Mutating a nanobody against an invasion associated locus B family protein

Our target is an invasion associated locus B family protein from Alphaproteobacteria, with this sequence: MNGRAIFVSLFLLCGAAQAYSATKDDSVLIGPWKIEASFTKEQKFDRCMMSRMVDNGVEASFARDSAGTSLTMTSERWKLDSGKAYPVAFVAGKTSWKTDVTATADTVRVALTDERFNKALRNANRLEVRGAGSTITIPLDKSAAALERLDRCYQNNRNAGETNPFEAPKP

Our starting nanobody, numbered sequentially along the chain rather than by an antibody scheme, is: QVQLQESGGGLVQAGGSLRLSCKASGIQFFFYSMTWYRQAPGKERELVALIDGLGTTKTVDSVKGRFTISRDNVQNTVYLEMNNLKPEDTAVYYCNARRKLLDLDYWGQGTQVTVSS

Modelled complex:
Amino acid sequence: MNGRAIFVSLFLLCGAAQAYSATKDDSVLIGPWKIEASFTKEQKFDRCMMSRMVDNGVEASFARDSAGTSLTMTSERWKLDSGKAYPVAFVAGKTSWKTDVTATADTVRVALTDERFNKALRNANRLEVRGAGSTITIPLDKSAAALERLDRCYQNNRNAGETNPFEAPKP
Amino acid sequence: QVQLQESGGGLVQAGGSLRLSCKASGIQFFFYSMTWYRQAPGKERELVALIDGLGTTKTVDSVKGRFTISRDNVQNTVYLEMNNLKPEDTAVYYCNARRKLLDLDYWGQGTQVTVSS
Repeated sequence: MNGRAIFVSLFLLCGAAQAYSATKDDSVLIGPWKIEASFTKEQKFDRCMMSRMVDNGVEASFARDSAGTSLTMTSERWKLDSGKAYPVAFVAGKTSWKTDVTATADTVRVALTDERFNKALRNANRLEVRGAGSTITIPLDKSAAALERLDRCYQNNRNAGETNPFEAPKP
Repeated sequence: QVQLQESGGGLVQAGGSLRLSCKASGIQFFFYSMTWYRQAPGKERELVALIDGLGTTKTVDSVKGRFTISRDNVQNTVYLEMNNLKPEDTAVYYCNARRKLLDLDYWGQGTQVTVSS
């Protein structure tokens, strides 16, 4: 009678932060930035990403999806408290933005919701991510061009698979 | 299509040396951490050594000082130099390429290393 299949579903849900994978390797490089689209295993468009490697084995990625733009940072070397929010200050040029990043075991993610800060990313030479213990520096060389390409990636893919039988198909 | 091809395994006397290679194709190699794993008969697969795209390494204690991982980003190849080999190093050695950002994980077919006493 007590067969609630109880904790089974709880343990199966621990992968909430990263539900998508696999890209086609038709990415574009703009300087150090790799721009690419990702799709679910059902071949549905998920998001576009603008990624680079930075010091200490960190991969930093700006992603664009229907919810907006987010920043993800991950490293093989990290052991984070999964589900924890860590306070950080983002600094790009003269612009500072304080917020929290949300962690999994080796990854942090944050939605980039401050428009003044988002504009600074196009013009600054570096982004500093200042945590309680250390600072991660993401160089921003060619970020304006990469961000424009990121937006084009998203616009080109957001309606992939939609059809309109009353207009000519896209080329 | 992604392929990882290991080579360099074989039979060697205890105290000897081998160099394993793993050539990757179909990926932008710089973005991948490369790892050697091994699996002895009846045992679980275990990590041996890892090298990230920037050349930073990690090696497990049981082989530290005897095994060295390196990579060549021009040839898209990762190496495992194995020195002072012991019978307990006998295993199938597997090459792994991983990009954590996208949860991508690729495996080679493995190469047998046999160390006779």

All the structures and binding outcomes we discuss are computed, and none has been measured.

Round 1. We begin with F31Y, in the binder's CDR1. Phe31 nestles among the target's Lys34, Ser51, Arg52, Met53 and Glu59. In comparison to the starting design, the binder carrying F31Y shows a predicted loss of affinity. It has no reliable docking arrangement, so we cannot inspect new contacts. Tyrosine adds only a hydroxyl, which suggests that this snug site lacks either room or a partner for a polar tip. We keep phenylalanine.

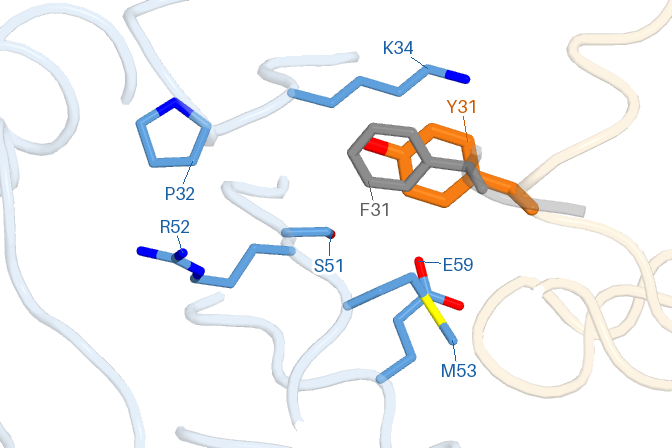
F31Y near the target's Lys34, Ser51, Met53 and Glu59, with the old side chain in gray, the new one in orange and target residues in blue. Only one of the repeated predictions is pictured each time, with dashes for its possible hydrogen bonds; the description keeps to bonds found in a majority of the models.

Round 2. Next comes T56Y, in CDR2, where the binder's Thr56 rests against the target's Arg77. Placed in the starting design, T56Y shifts predicted binding favorably. Tyr56 also lies against Arg77, and the binder adjusts its position. Its Ser33 now hydrogen-bonds to the target's Glu76, its Lys58 to that residue's backbone, and its Arg99 touches the target's Lys34. An aromatic ring offers arginine a broad face, which may settle the neighboring contacts too. This design becomes the current lead.

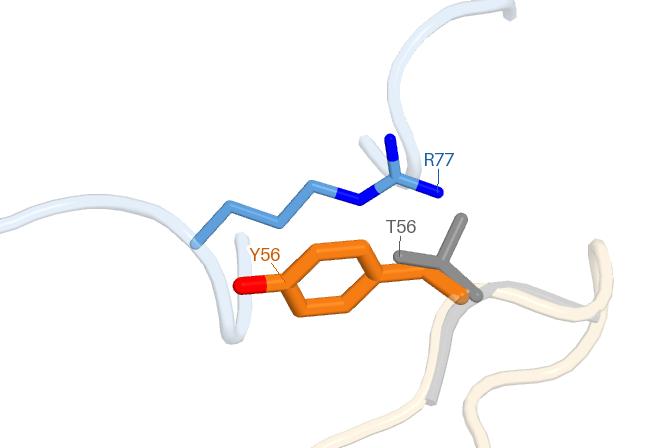
T56Y beside the target's Arg77, with the old binder laid onto the new pose.

Round 3. Now we take F30Y/G53S/L102R, with a mutation in each CDR. The binder's Phe30 touches the target's Met53, Gly53 has no steady partner, and Leu102 leans on the target's Met49. By prediction, the combination is likely an improvement. The binder moves somewhat, with Tyr30 still on Met53 and Ser53 just grazing it. Arg102 keeps the Met49 contact and adds a salt bridge to the target's Glu36. That charge pair is a plausible explanation, but we cannot divide the credit among simultaneous mutations. All three enter the current lead.

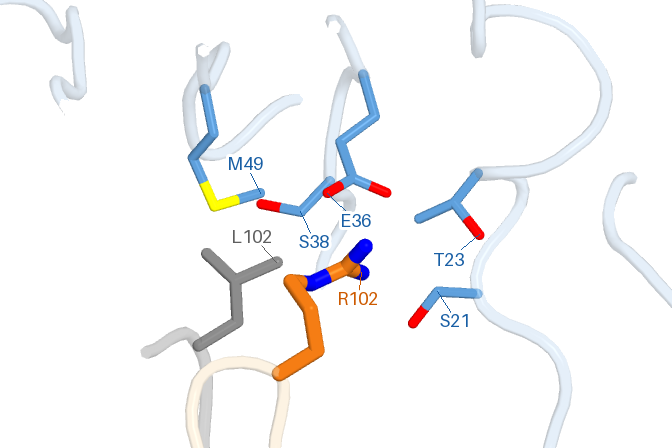
L102R with the target's Glu36, Ser38 and Met49.

Round 4. Consider L101Y, in CDR3. The binder's Leu101 sits against the target's Glu59, Ser61, Thr72 and Thr74. The L101Y variant is predicted to be a much weaker binder than the current lead. It docks differently: Tyr101 lies by the target's Glu36, Ser38 and Met49, hydrogen-bonds to Glu59, and uses its backbone to bond with Ser38 and Phe39. The ring is probably too large for leucine's place on the strands, and new hydrogen bonds do not make up for the displacement. Leucine stays.

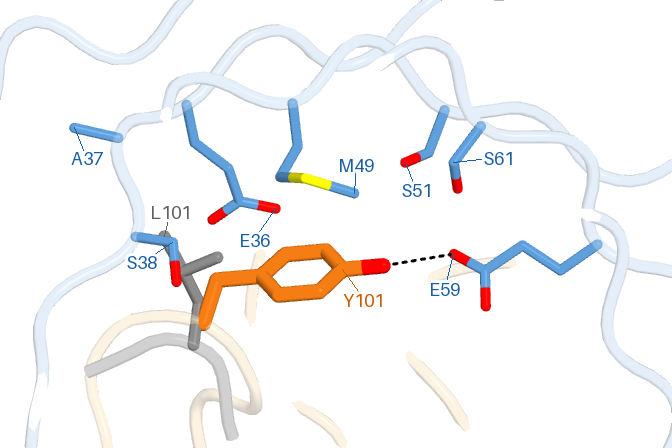
L101Y near the target's Glu36, Ser38, Met49 and Glu59, with the old binder laid onto the new pose.

Round 5. We turn to L50D/R99Y/Y106L. The binder's Leu50 touches the target's Glu76, and its Tyr106 has no consistent contact. Its Arg99 forms salt bridges with the target's Glu36 and Glu59, while lying against the like-charged Lys34. The binder with L50D/R99Y/Y106L is a far weaker predicted hit than the current lead. No dependable complex emerges. Removing arginine's charge and putting an aspartate near Glu76 could each hurt, though this round cannot separate them. We keep none of these mutations.

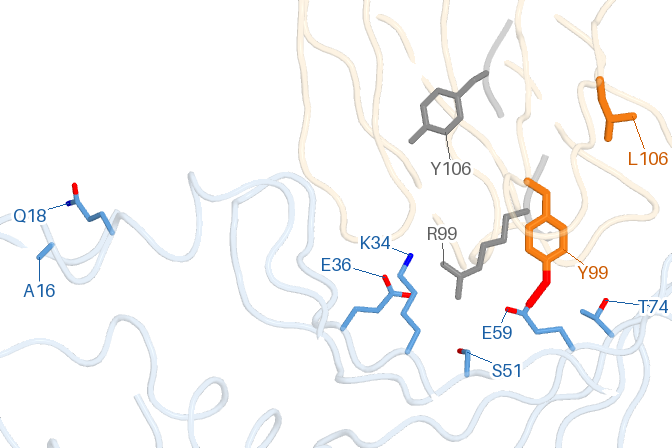
R99Y and Y106L, with target residues including Lys34, Glu36 and Glu59.

Round 6. Here we have F31H/L54W/R102W. The binder's Phe31 occupies its site by the target's Ser51 and Met53, Leu54 in CDR2 touches the target's Asp55 and Gly57, and Arg102 pairs with Glu36 beside Met49. The modelled outcome is a strongly destabilized complex. In a shifted arrangement, His31 retains only Met53. Trp54 adds contact with the target's Val54, including a hydrogen bond to its backbone. Trp102 reaches Ser51 and keeps Met49, but trades the Glu36 salt bridge for a hydrogen bond. The binder's Arg99 and Lys100 also lose packing against Lys34 and Glu76, respectively. The added bulk apparently cannot offset these losses, although no single mutation can be blamed. The current lead stands.

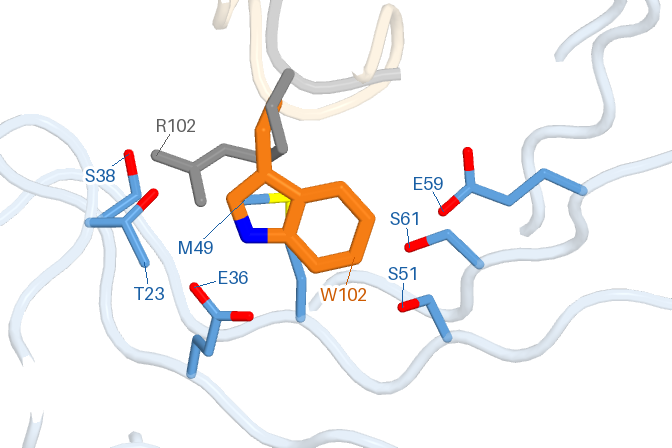
R102W with the target's Glu36, Met49 and Ser51.

Round 7. Our next combination is Y30F/F31N/L50I. The binder's Tyr30 and Phe31 both touch the target's Met53, with Phe31 also reaching across to Lys34 and Glu59, while Leu50 meets Glu76. In comparison to the current lead, this binder shows a large predicted loss of affinity. Its placement on the target is uncertain. Phe30 was present in the starting design and isoleucine resembles leucine, so suspicion falls on the small, polar Asn31, though that remains an inference. We discard the set.

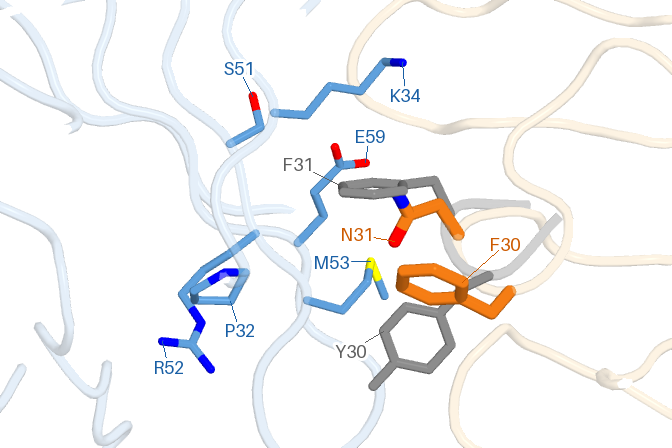
F31N and Y30F near the target's Lys34, Ser51 and Met53, with the variant laid onto the earlier design's pose.

Round 8. Y56T restores the binder's original threonine where Tyr56 now lies against the target's Arg77. Placed in the current lead, it shifts predicted binding very unfavorably. Thr56 still touches Arg77 and even hydrogen-bonds to it. But the binder moves, and its Ser33, Leu50 and Lys58 all give up contacts with the target's Glu76, while its Gln1 picks up the target's Ala22. Together with round 2, this suggests that the ring helps hold the binder against the whole Glu76–Arg77 loop. Tyrosine stays.

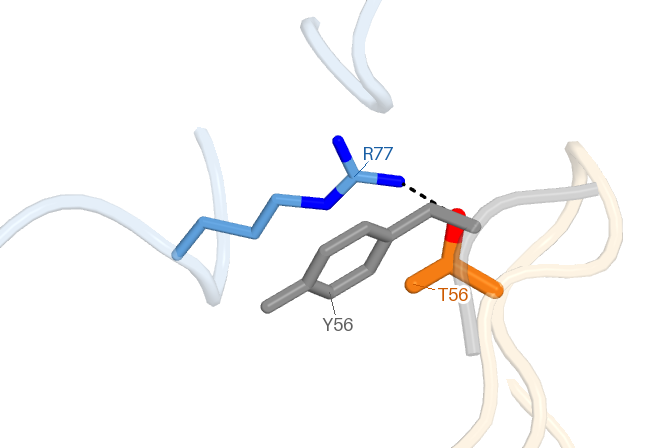
Y56T beside the target's Arg77.

Round 9. L101K/R102S/Y106H lies entirely in CDR3. The binder's Leu101 covers the target's Glu59, Ser61, Thr72 and Thr74, Arg102 engages Glu36 and Met49, and Tyr106 lacks a regular partner. Computationally, the combination is likely a major setback. We get no trustworthy binding geometry. A compact hydrophobic side chain and a salt-bridging one disappear together, and either loss might be responsible. The current lead is unchanged.

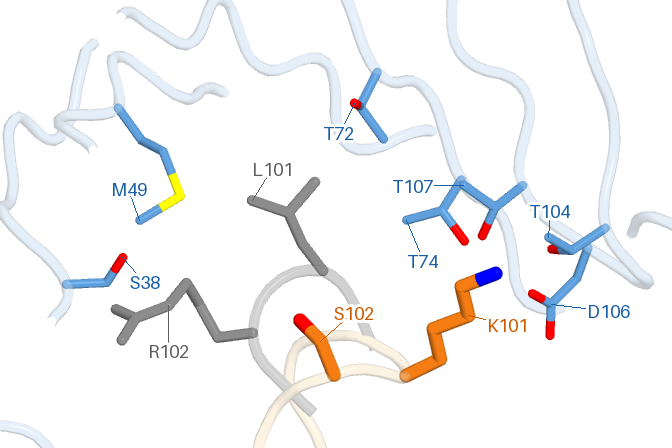
L101K and R102S near the target's Met49, Thr72 and Thr74, with the variant laid onto the earlier design's pose.

Round 10. We return to CDR2 for D52W. The binder's Asp52 touches the target's Glu76 and forms a salt bridge with Arg77. The D52W variant is expected to be a weaker binder than the current lead. Trp52 contacts the target's Gly57, Glu76 and Arg77, but the salt bridge is gone. The binder's Ser33 and Leu50 lose packing against Glu76, and its Phe31 loses Glu59. So a ring near Arg77 is not enough by itself: here it removes a charge pair and probably crowds its neighbors. We retain aspartate.

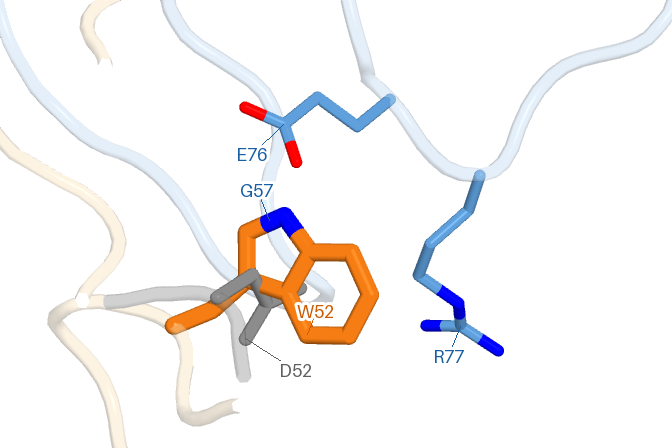
D52W with the target's Gly57, Glu76 and Arg77.

Round 11. Now we look at Q28T, in CDR1. In the current lead, Gln28 touches the target's Leu29 and hydrogen-bonds to Lys34. The binder with Q28T is a comparable predicted hit to the current lead. Thr28 preserves the hydrogen bond but lets go of Leu29. That contact seems to contribute little, and either polar side chain can serve Lys34. With nothing gained, we keep glutamine.

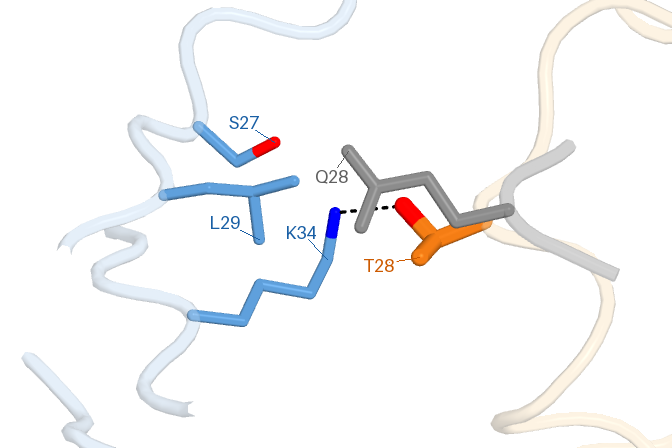
Q28T with the target's Ser27, Leu29 and Lys34.

Round 12. Next is L54G, at the CDR2 position where the binder's leucine meets the target's Asp55 and Gly57. The computed outcome is a stabilized complex. The binder reseats itself, and Gly54 only brushes the target's Arg77, so new contacts at this position do not explain the gain. Perhaps leucine is an awkward neighbor for that polar loop, or glycine lets CDR2 bend more comfortably. L54G joins the current lead.

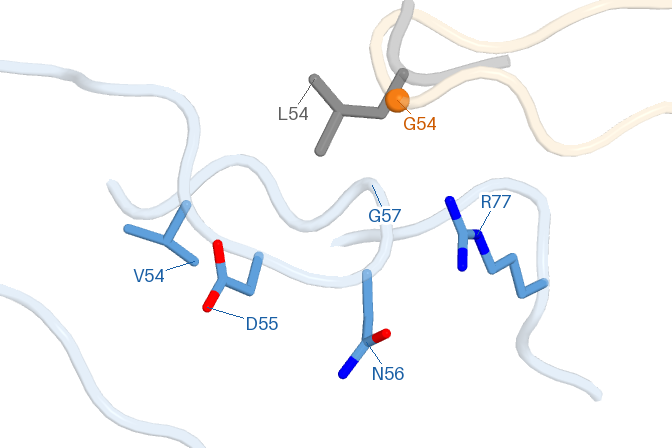
L54G with the target's Asp55, Gly57 and Arg77.

Round 13. Take Y56V/R99S/L101N. The binder's Tyr56 lies against the target's Arg77, Arg99 bridges Glu36 and Glu59 next to Lys34, and Leu101 touches Glu59, Ser61 and Thr72. In comparison to the current lead, this binder shows a steep predicted loss of affinity. It finds no well-defined position on the target. Losing the ring fits what we saw in round 8, but a positive charge and a hydrophobic contact go with it, so their shares are unknown. Nothing is carried forward.

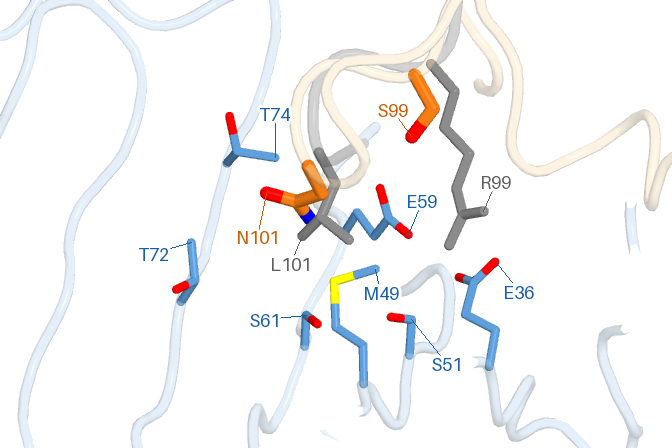
L101N and R99S with the target's Glu36, Glu59, Ser61 and Thr72.

Round 14. We move to K100H, in CDR3. The binder's Lys100 forms salt bridges with the target's Glu76 and Asp106. Placed in the current lead, K100H shifts predicted binding unfavorably. His100 still touches both acids and hydrogen-bonds to Asp106, but neither salt bridge survives. The binder shifts, bringing its Val2 and Tyr106 against the target's Thr23. Histidine is shorter and mostly neutral, so it probably suits this acidic spot less well. Lysine stays.

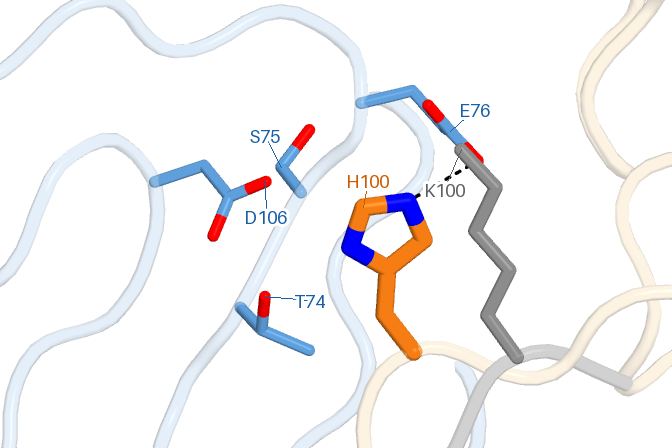
K100H with the target's Glu76 and Asp106.

Round 15. F31E concerns the binder's phenylalanine among the target's Lys34, Ser51, Arg52, Met53 and Glu59. On the predictions, it is likely a severe setback. Glu31 forms a salt bridge with Lys34, but otherwise holds only Met53. As the binder moves, its Arg99 loses packing against Lys34 and Glu59, and its Leu101 loses Ser61. A charge pair seems a poor substitute for filling this site with a nonpolar ring, in keeping with the other replacements here. We keep phenylalanine.

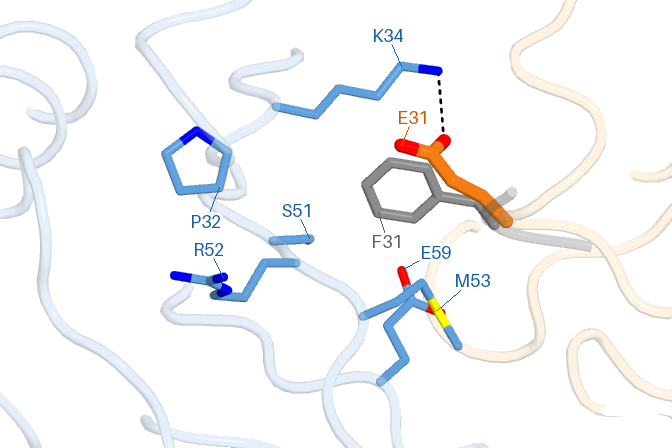
F31E with the target's Lys34, Ser51, Met53 and Glu59.

Our best design is therefore the lead from round 12, carrying F30Y/G53S/L54G/T56Y/L102R. It is predicted to bind far better than the starting nanobody, and its interface is modelled with confidence.

Its sequence is: QVQLQESGGGLVQAGGSLRLSCKASGIQFYFYSMTWYRQAPGKERELVALIDSGGYTKTVDSVKGRFTISRDNVQNTVYLEMNNLKPEDTAVYYCNARRKLRDLDYWGQGTQVTVSS

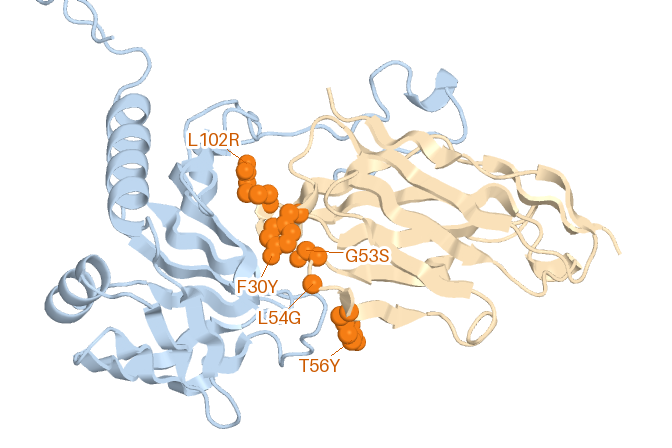
The final complex, with the target in pale blue, the binder in pale orange and the side chains that differ from the start as orange spheres.

So what does this target want? On its strands, the predictions favor the binder's Phe31 in the site around Ser51 and Met53, and a compact, hydrophobic Leu101 by Glu59, Ser61 and Thr72. For its acidic residues, they favor long, positive side chains: the binder's Arg99 for Glu36 and Glu59, Lys100 for Glu76 and Asp106, and Arg102 for Glu36. Of those three, only Lys100 was changed alone.

At the target's Arg77, the predictions favor both the ring of the binder's Tyr56 and the charge of its Asp52, with Ser33, Leu50 and Lys58 supporting the neighboring Glu76. They prefer glycine to leucine at binder position 54 and accept glutamine or threonine at 28. They advise against polar replacements at 31, large rings at 52 or 101, threonine at 56, and giving up CDR3's positive charges.